Researcher: The target is a phasin domain-containing protein from Rhodobacterales, possibly just one domain of it. Its sequence is: MVRSVDSALADVMKQTQAAVMLSPALRPWGKQYWQAQAKMLEEAESFAERWFERRHTATNTALKAVDNITNGASNPSDALKIVSDWQRYSMERIVQDFQEWAELCTRCACHVSAAETETGNEAP

The starting design is a 68-residue minibinder: SSSKSRELIRLEIESTSLMSVMLDNFAELLEAGKRTGDPEVRELARKSEEKFRKLMASIMERFERLLE

Predicted starting complex, target first:
């Protein structure tokens, strides 16, 4: 599952990257493109912040799960539920990682597209 | 179960590849933009580079804290 997701994501990332990077190949290094790049960097910063928040959540909840099993679980069924719950939340976080990546790429493509429109209007 | 949990933890951290692709793309764009001679465009490029360097520094610092 994960390797299949990694392969599909790599394809999407390459395709999205080509669309964004081809805009620089149009050599519109003018103001509009650089302003779009600044907006894209702000999107990237938000993506990174939320990514790290999920990583801290994963770590903190894993430590809490171990503590609950070691100090609180009175039978194997309780311990298995704690582990299973954590695994489900972990899978959800990983899905959210890729969903937010796709959203980032989409918003960046929109910023580049807007810059291309403004560049076309600027040149007589 | 235990093997599955270790794999999920590994994947949560290794999804860092998304960050690497993002950073590589922006680094390439900044280098290409530095070749402009237009002063106003050059100033915008310099501001973008500063913002990128701050983002890289923040990411590196956050990784160090994550791996403590």
């Amino acid at each position: 599952m994960v390797r299949s997701v990694d392969s599909a994501l790599a394809d999407v990332m390459k395709q999205t990257q080509a669309a964004v990077m081809l805009s620089p190949a149009l050599r519109p290094w003018g103001k509009q493109y650089w302003q779009a790049q600044a907006k894209m960097l702000e999107e990237a910063e938000s993506f990174a912040e939320r990514w790290f928040e999920r990583r801290h959540t994963a770590t903190n909840t894993a430590l809490k799960a171990v503590d609950n099993i070691t100090n609180g679980a009175s039978n194997p069924s309780d311990a298995l539920k704690i582990v299973s719950d954590w695994q489900r939340y972990s899978m959800e976080r990983i899905v959210q990682d890729f969903q937010e990546w796709a959203e980032l790429c989409t918003r960046c493509a929109c910023h580049v597209s807007a810059a291309e429109t403004e560049t076309g209007n600027e040149a007589p | 179960s235990s093997s599955k949990s270790r794999e999920l933890i590994r994947l949560e951290i290794e999804s860092t590849s998304l960050m690497s692709v993002m950073l590589d793309n922006f680094a390439e764009l900044l280098e290409a933009g530095k070749r402009t001679g237009d002063p106003e465009v050059r100033e915008l490029a310099r501001k973008s580079e500063e913002k990128f360097r701050k983002l890289m520094a923040s990411i590196m610092e956050r990784f160090e804290r994550l791996l403590e």

What is the site like?

Modeller: It is mostly helical, with aromatic and aliphatic side chains among charged ones, and the binder lays two helices against it. Every structure and every effect on binding here is computed, not measured.

Researcher: Take V21→I with F52→D. Binder V21 in helix 1 touches target M13, and binder F52 in helix 2 touches target L41.

Modeller: Predicted affinity decreases, and no reliable pose emerges. A charge against leucine is a plausible cause, but the edits aren't separated. The starting design remains the incumbent, the best so far.

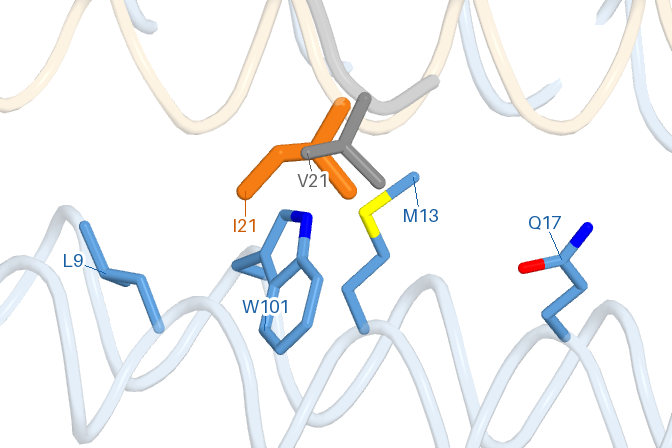
V21→I near target M13 and W101, with the old side chain gray, the new one orange and target residues blue. In every panel, a dashed line is a polar contact in that particular model; the text goes by what most predictions agree on, which may be fewer bonds.

Researcher: What about T16→A with I59→V? Binder T16 grazes target W51, while I59 rests on target A48 and F52.

Modeller: Predicted affinity increases, and both edits carry forward. A16 packs against target W51, and V59 keeps only target F52. Smaller side chains may let the helices settle closer, though neither edit can be credited alone.

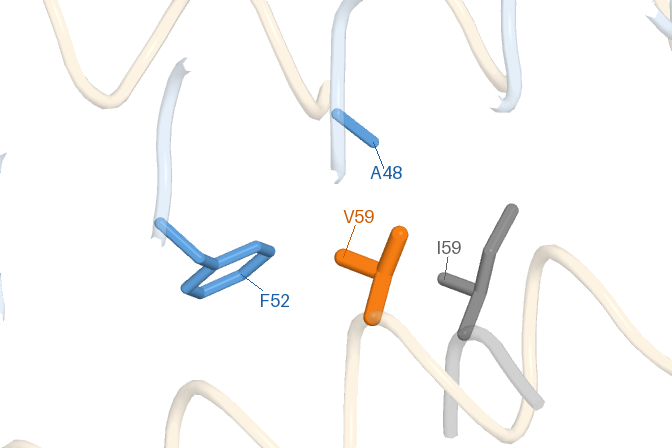
I59→V beside target A48 and F52.

Researcher: And R62→M, where the helix 2 arginine leans on target F52?

Modeller: Predicted affinity is essentially unchanged, so R62 stays. Methionine makes the same contact, probably standing in for arginine's hydrocarbon stem.

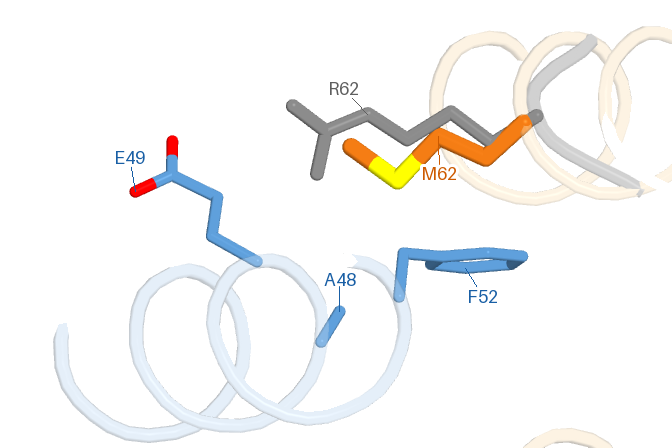
R62→M near target E49 and F52, with the old binder overlaid on the new pose.

Researcher: Binder L55, in helix 2, touches target E45. What does L55→F do?

Modeller: It increases predicted affinity and joins the incumbent. The ring reaches target L41, A44 and A48 as well as E45, apparently covering a shallow nonpolar patch that leucine leaves open.

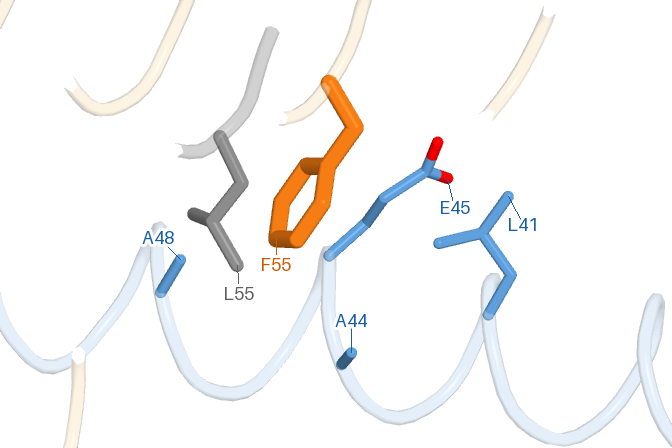
L55→F with target L41, A44, E45 and A48.

Researcher: Consider I13→M with L18→F in helix 1. Binder I13 has no lasting contact, and L18 sits against target F47, F98 and W101.

Modeller: Predicted affinity decreases. M13 stays clear of the target. F18 adds target L9 and D97, but binder L11 loses target M91 and binder M19 loses target F52, so the ring may disturb its helix's fit.

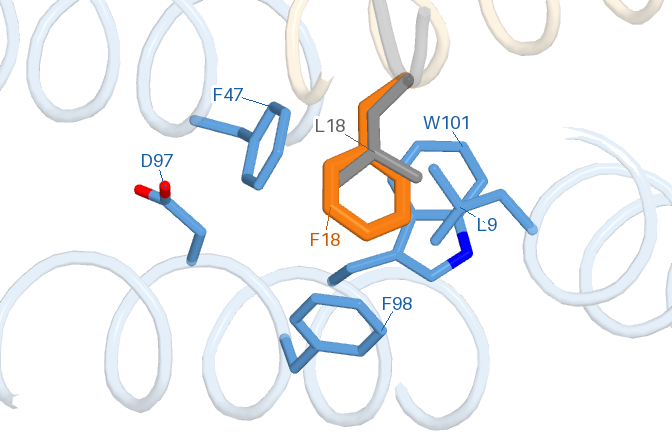
L18→F among target L9, F47, F98 and W101.

Researcher: How about R62→W with F63→Y? In the incumbent, R62 forms a salt bridge with target E49 and touches target F52, while F63 contacts target W51 and F52.

Modeller: There is a large decrease in predicted affinity. W62 lies on target A48, E49 and F52 without the salt bridge, and Y63 loses target W51. The lost charge pair, added bulk or new hydroxyl could each contribute.

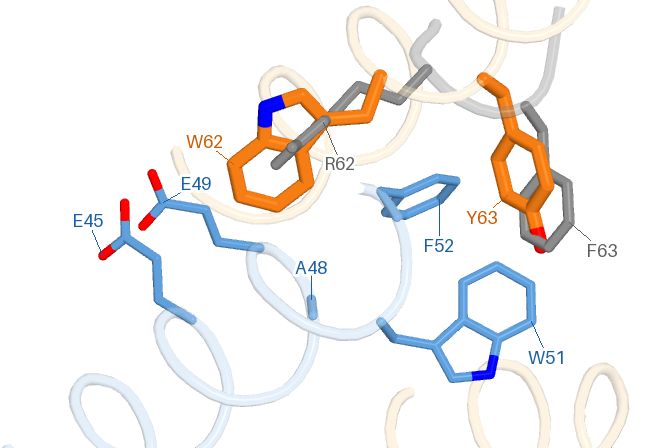
R62→W and F63→Y near target E49, W51 and F52.

Researcher: What of L11→A with A45→G? Binder L11 meets target M91 and I94, and A45 meets target W34.

Modeller: Predicted affinity holds about level, and neither edit is kept. A11 retains both contacts, while G45 only brushes target W34. Leucine's full length seems dispensable here.

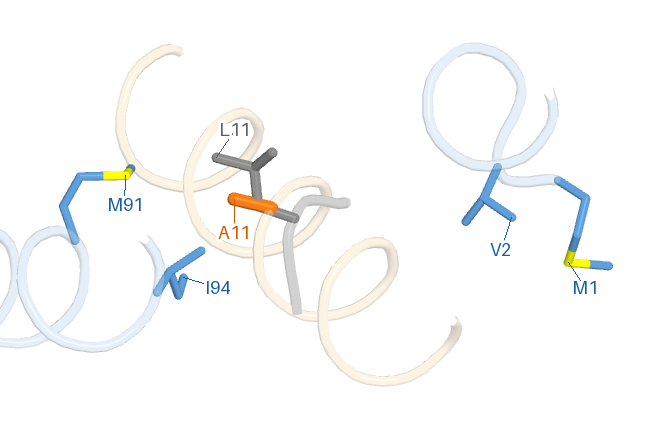
L11→A beside target M91 and I94.

Researcher: Suppose we pair L30→G with R62→H. Binder L30 lies on target W34, and R62 on target E49 and F52.

Modeller: Predicted affinity decreases sharply, and the pose shifts. G30 loses its contact, H62 keeps only target F52, and binder F55 leaves target L41 and A44. Glycine may both remove packing and loosen helix 1, though the missing salt bridge could also matter.

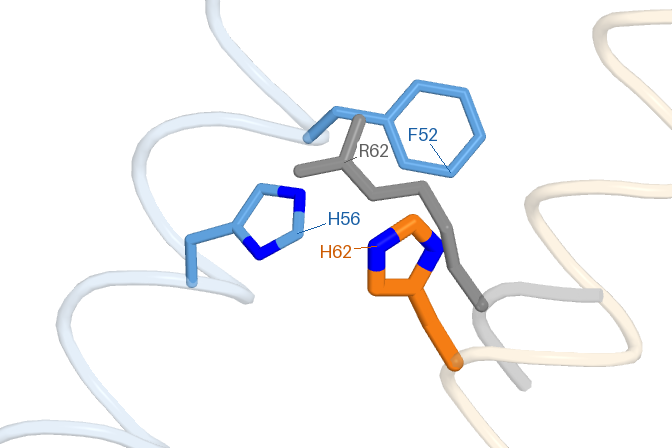
R62→H near target F52 and H56, with the old binder overlaid on the new pose.

Researcher: And L18→F alone, replacing the leucine against target F47, F98 and W101?

Modeller: By itself it decreases predicted affinity. The ring adds target L9, M13 and D97, yet binder L11 and M19 lose the same partners as before. Extra local contact seems to cost fit elsewhere.

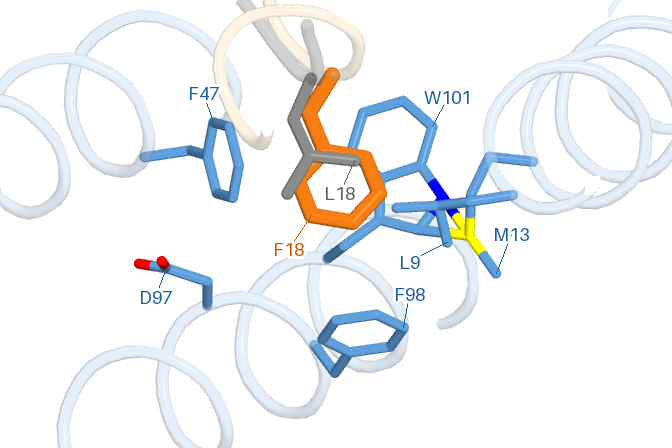
L18→F with target L9, M13, F47, F98 and W101.

Researcher: In helix 2, binder S48 touches target W34, and F55 covers target L41, A44, E45 and A48. What about S48→Y with F55→H?

Modeller: Predicted affinity decreases greatly, with no dependable pose. Tyrosine may crowd the tryptophan, and histidine may be too polar for the other patch.

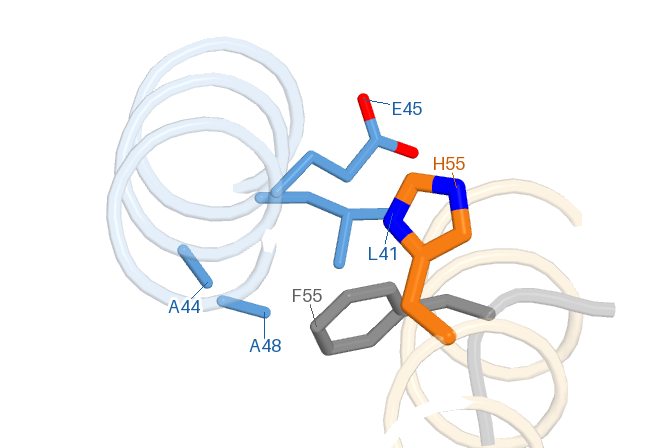
F55→H by target L41, A44, E45 and A48, with the variant overlaid on the earlier pose.

Researcher: Binder K4, near the start of helix 1, hardly reaches target Q87. Does K4→L matter?

Modeller: Predicted affinity barely moves, so K4 stays. Leucine does contact target Q87, but covering a polar residue at the edge probably offers little.

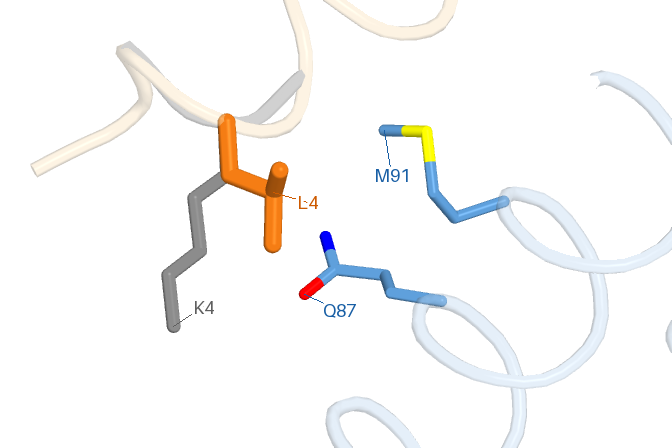
K4→L near target Q87 and M91, with the old binder overlaid on the new pose.

Researcher: Take L44→D with L66→E, at opposite ends of helix 2. Binder L44 touches target K31 and W34, and L66 touches target W51, F52 and R55.

Modeller: The decrease in predicted affinity is steep, and the binder moves. D44 has no stable partner, while E66 hydrogen-bonds to target H56 and T59 instead. Carboxylates probably make poor substitutes for leucines covering aromatic rings.

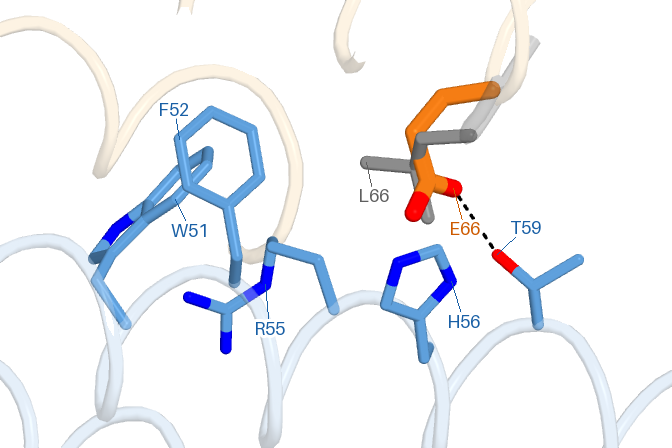
L66→E near target W51, F52, R55, H56 and T59.

Researcher: What does L30→F do, where the binder's leucine rests on target W34?

Modeller: Predicted affinity decreases. F30 keeps target W34 and adds Q37, which binder L29 loses. The ring may displace its neighbour, though the contacts don't settle the cause.

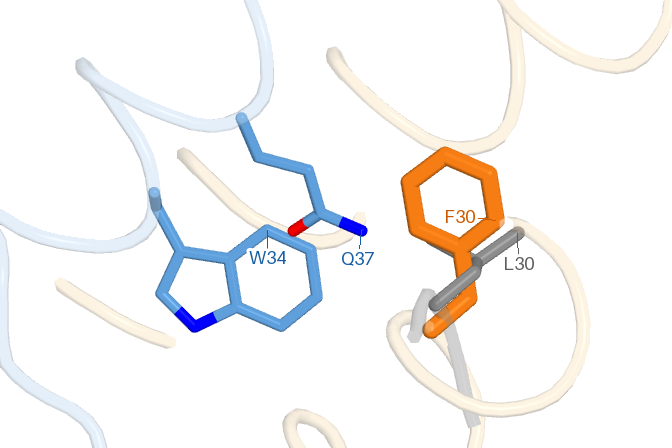
L30→F beside target W34 and Q37.

Researcher: How about E12→K with S15→H in helix 1? Binder E12 salt-bridges target R55 and touches I94, while S15 hydrogen-bonds to target W51 and D97.

Modeller: Predicted affinity decreases markedly, and the pose becomes uncertain. Lysine would face a like charge, and histidine may not fit serine's space.

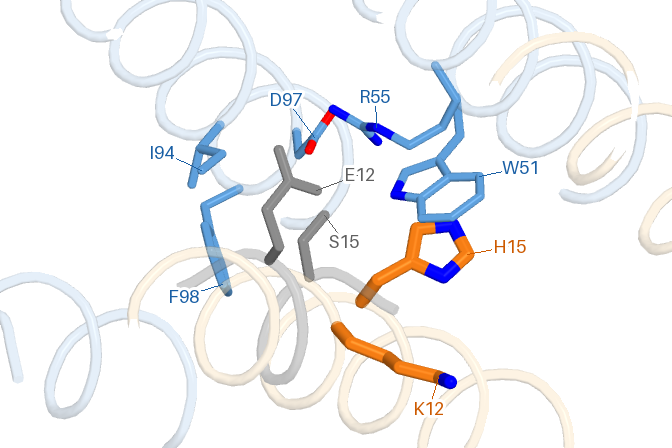
E12→K and S15→H near target W51, R55, I94 and D97, with the variant overlaid on the earlier pose.

Researcher: And S48→Y with F55→Y? Binder S48 adjoins target W34, and F55 spans target L41, A44, E45 and A48.

Modeller: This design shows a large decrease in predicted affinity. Y48 touches target W34 and Q37. Y55 keeps target L41 and E45 and hydrogen-bonds to A44's backbone, but loses A48. Either tyrosine may be too bulky.

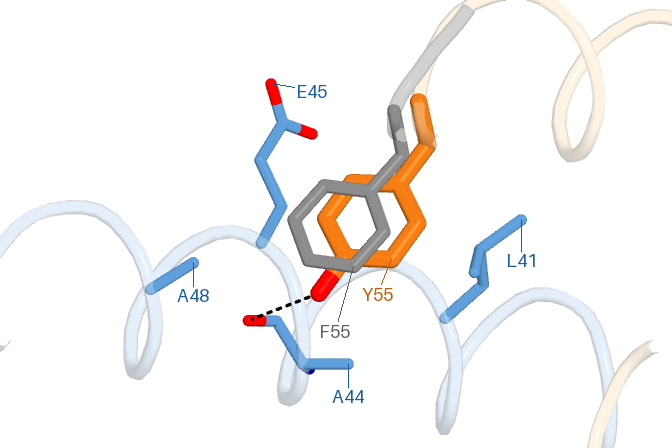
F55→Y with target L41, A44, E45 and A48.

Researcher: What about E12→I with F55→H? Binder E12 pairs with target R55, and F55 occupies that same patch around target A44.

Modeller: Predicted affinity decreases heavily, without a trustworthy pose. Isoleucine cannot form the salt bridge, and histidine is less hydrophobic than phenylalanine, so either could be responsible.

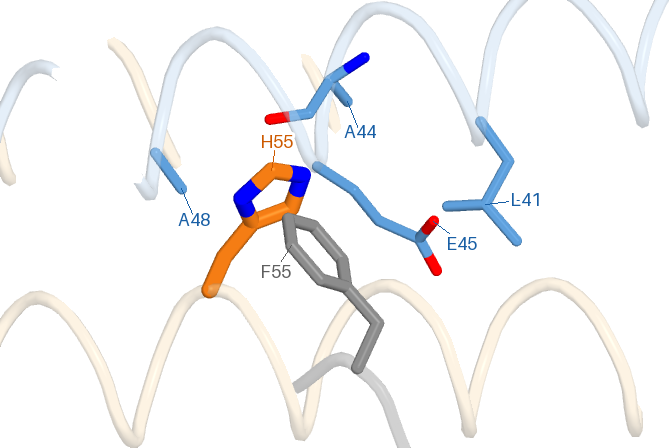
F55→H near target L41, A44, E45 and A48, with the variant overlaid on the earlier pose.

Researcher: Consider N25→A with K51→R. Binder N25 in helix 1 skims target Q17, and K51 in helix 2 skims target L41.

Modeller: Predicted affinity increases, making this the incumbent. R51 lies on target L41 and forms salt bridges with E42 and E45, while A25 makes no persistent contact. Arginine's broad charged tip may explain the gain, but alanine could also stabilize its helix.

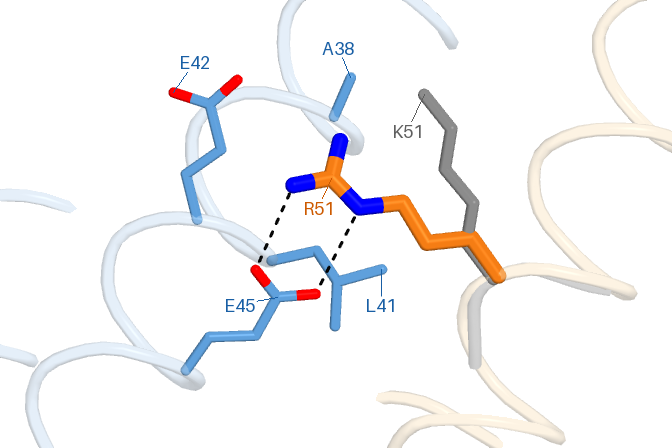
K51→R beside target L41, E42 and E45.

Researcher: How does L18→F fare in this incumbent, where L18 still touches target F47, F98 and W101?

Modeller: Again predicted affinity decreases. F18 has the same partners, and binder S15 loses target F98. Leucine probably fits this aromatic cluster with less disturbance.

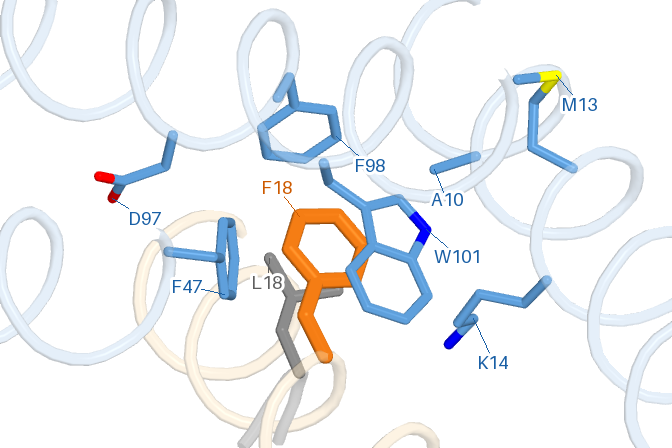
L18→F among target F47, F98 and W101.

Researcher: And M19→F with V41→D? Binder M19 in helix 1 contacts target F47, A48, W51 and F52, while loop residue V41 touches target G30 and W34.

Modeller: Predicted affinity increases, and both edits are kept. F19 holds all four partners, D41 lies against target K31, and binder T36 gains a backbone hydrogen bond with target W29, though binder L18 loses target F47. A ring among aromatics and an acid near lysine both seem suitable, but their shares are unknown.

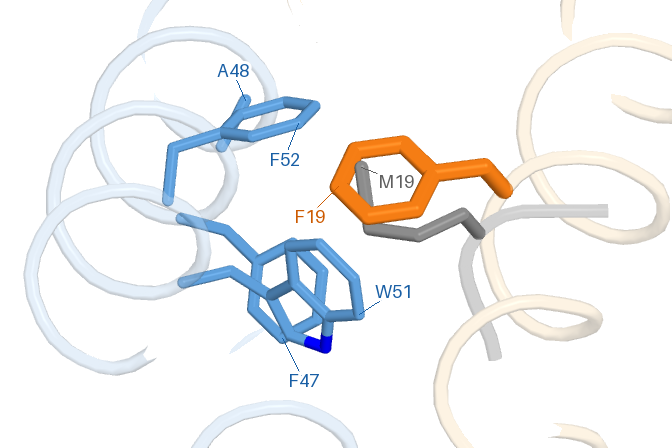
M19→F with target F47, A48, W51 and F52.

Researcher: Which design is best overall?

Modeller: That last one, carrying T16→A, M19→F, N25→A, V41→D, K51→R, L55→F and I59→V. Its interface is modelled confidently, and its predicted affinity is far above the start's. Its sequence is: SSSKSRELIRLEIESASLFSVMLDAFAELLEAGKRTGDPEDRELARKSEERFRKFMASVMERFERLLE

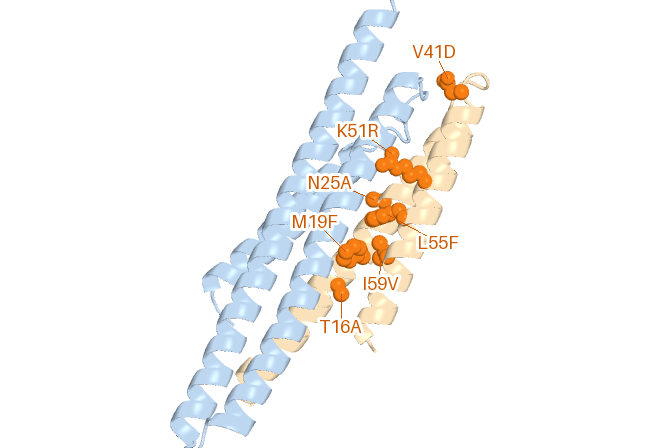
The final complex, with the target pale blue, the binder pale orange and side chains differing from the start as orange spheres.

Researcher: So what does this target want from a binder?

Modeller: The predictions favor nonpolar side chains of the right size. Single edits support binder F55 over target L41, A44 and A48, L18 against target F98 and W101, and L30 on target W34. Paired edits suggest binder A16, F19, F63 and L66 around target W51 and F52, with L44 and a small residue at 48 beside target W34.

Among polar contacts, they favor binder E12 facing target R55, S15 between target W51 and D97, and R51 by target E42 and E45, again from paired edits. Binder positions 4, 11 and 45 look more forgiving, and 62 tolerates methionine in an earlier design.

They argue against phenylalanine at binder 18 or 30 and, less certainly, against acids at 44, 52 or 66, glycine at 30, tyrosine at 48, and polar rings at 55.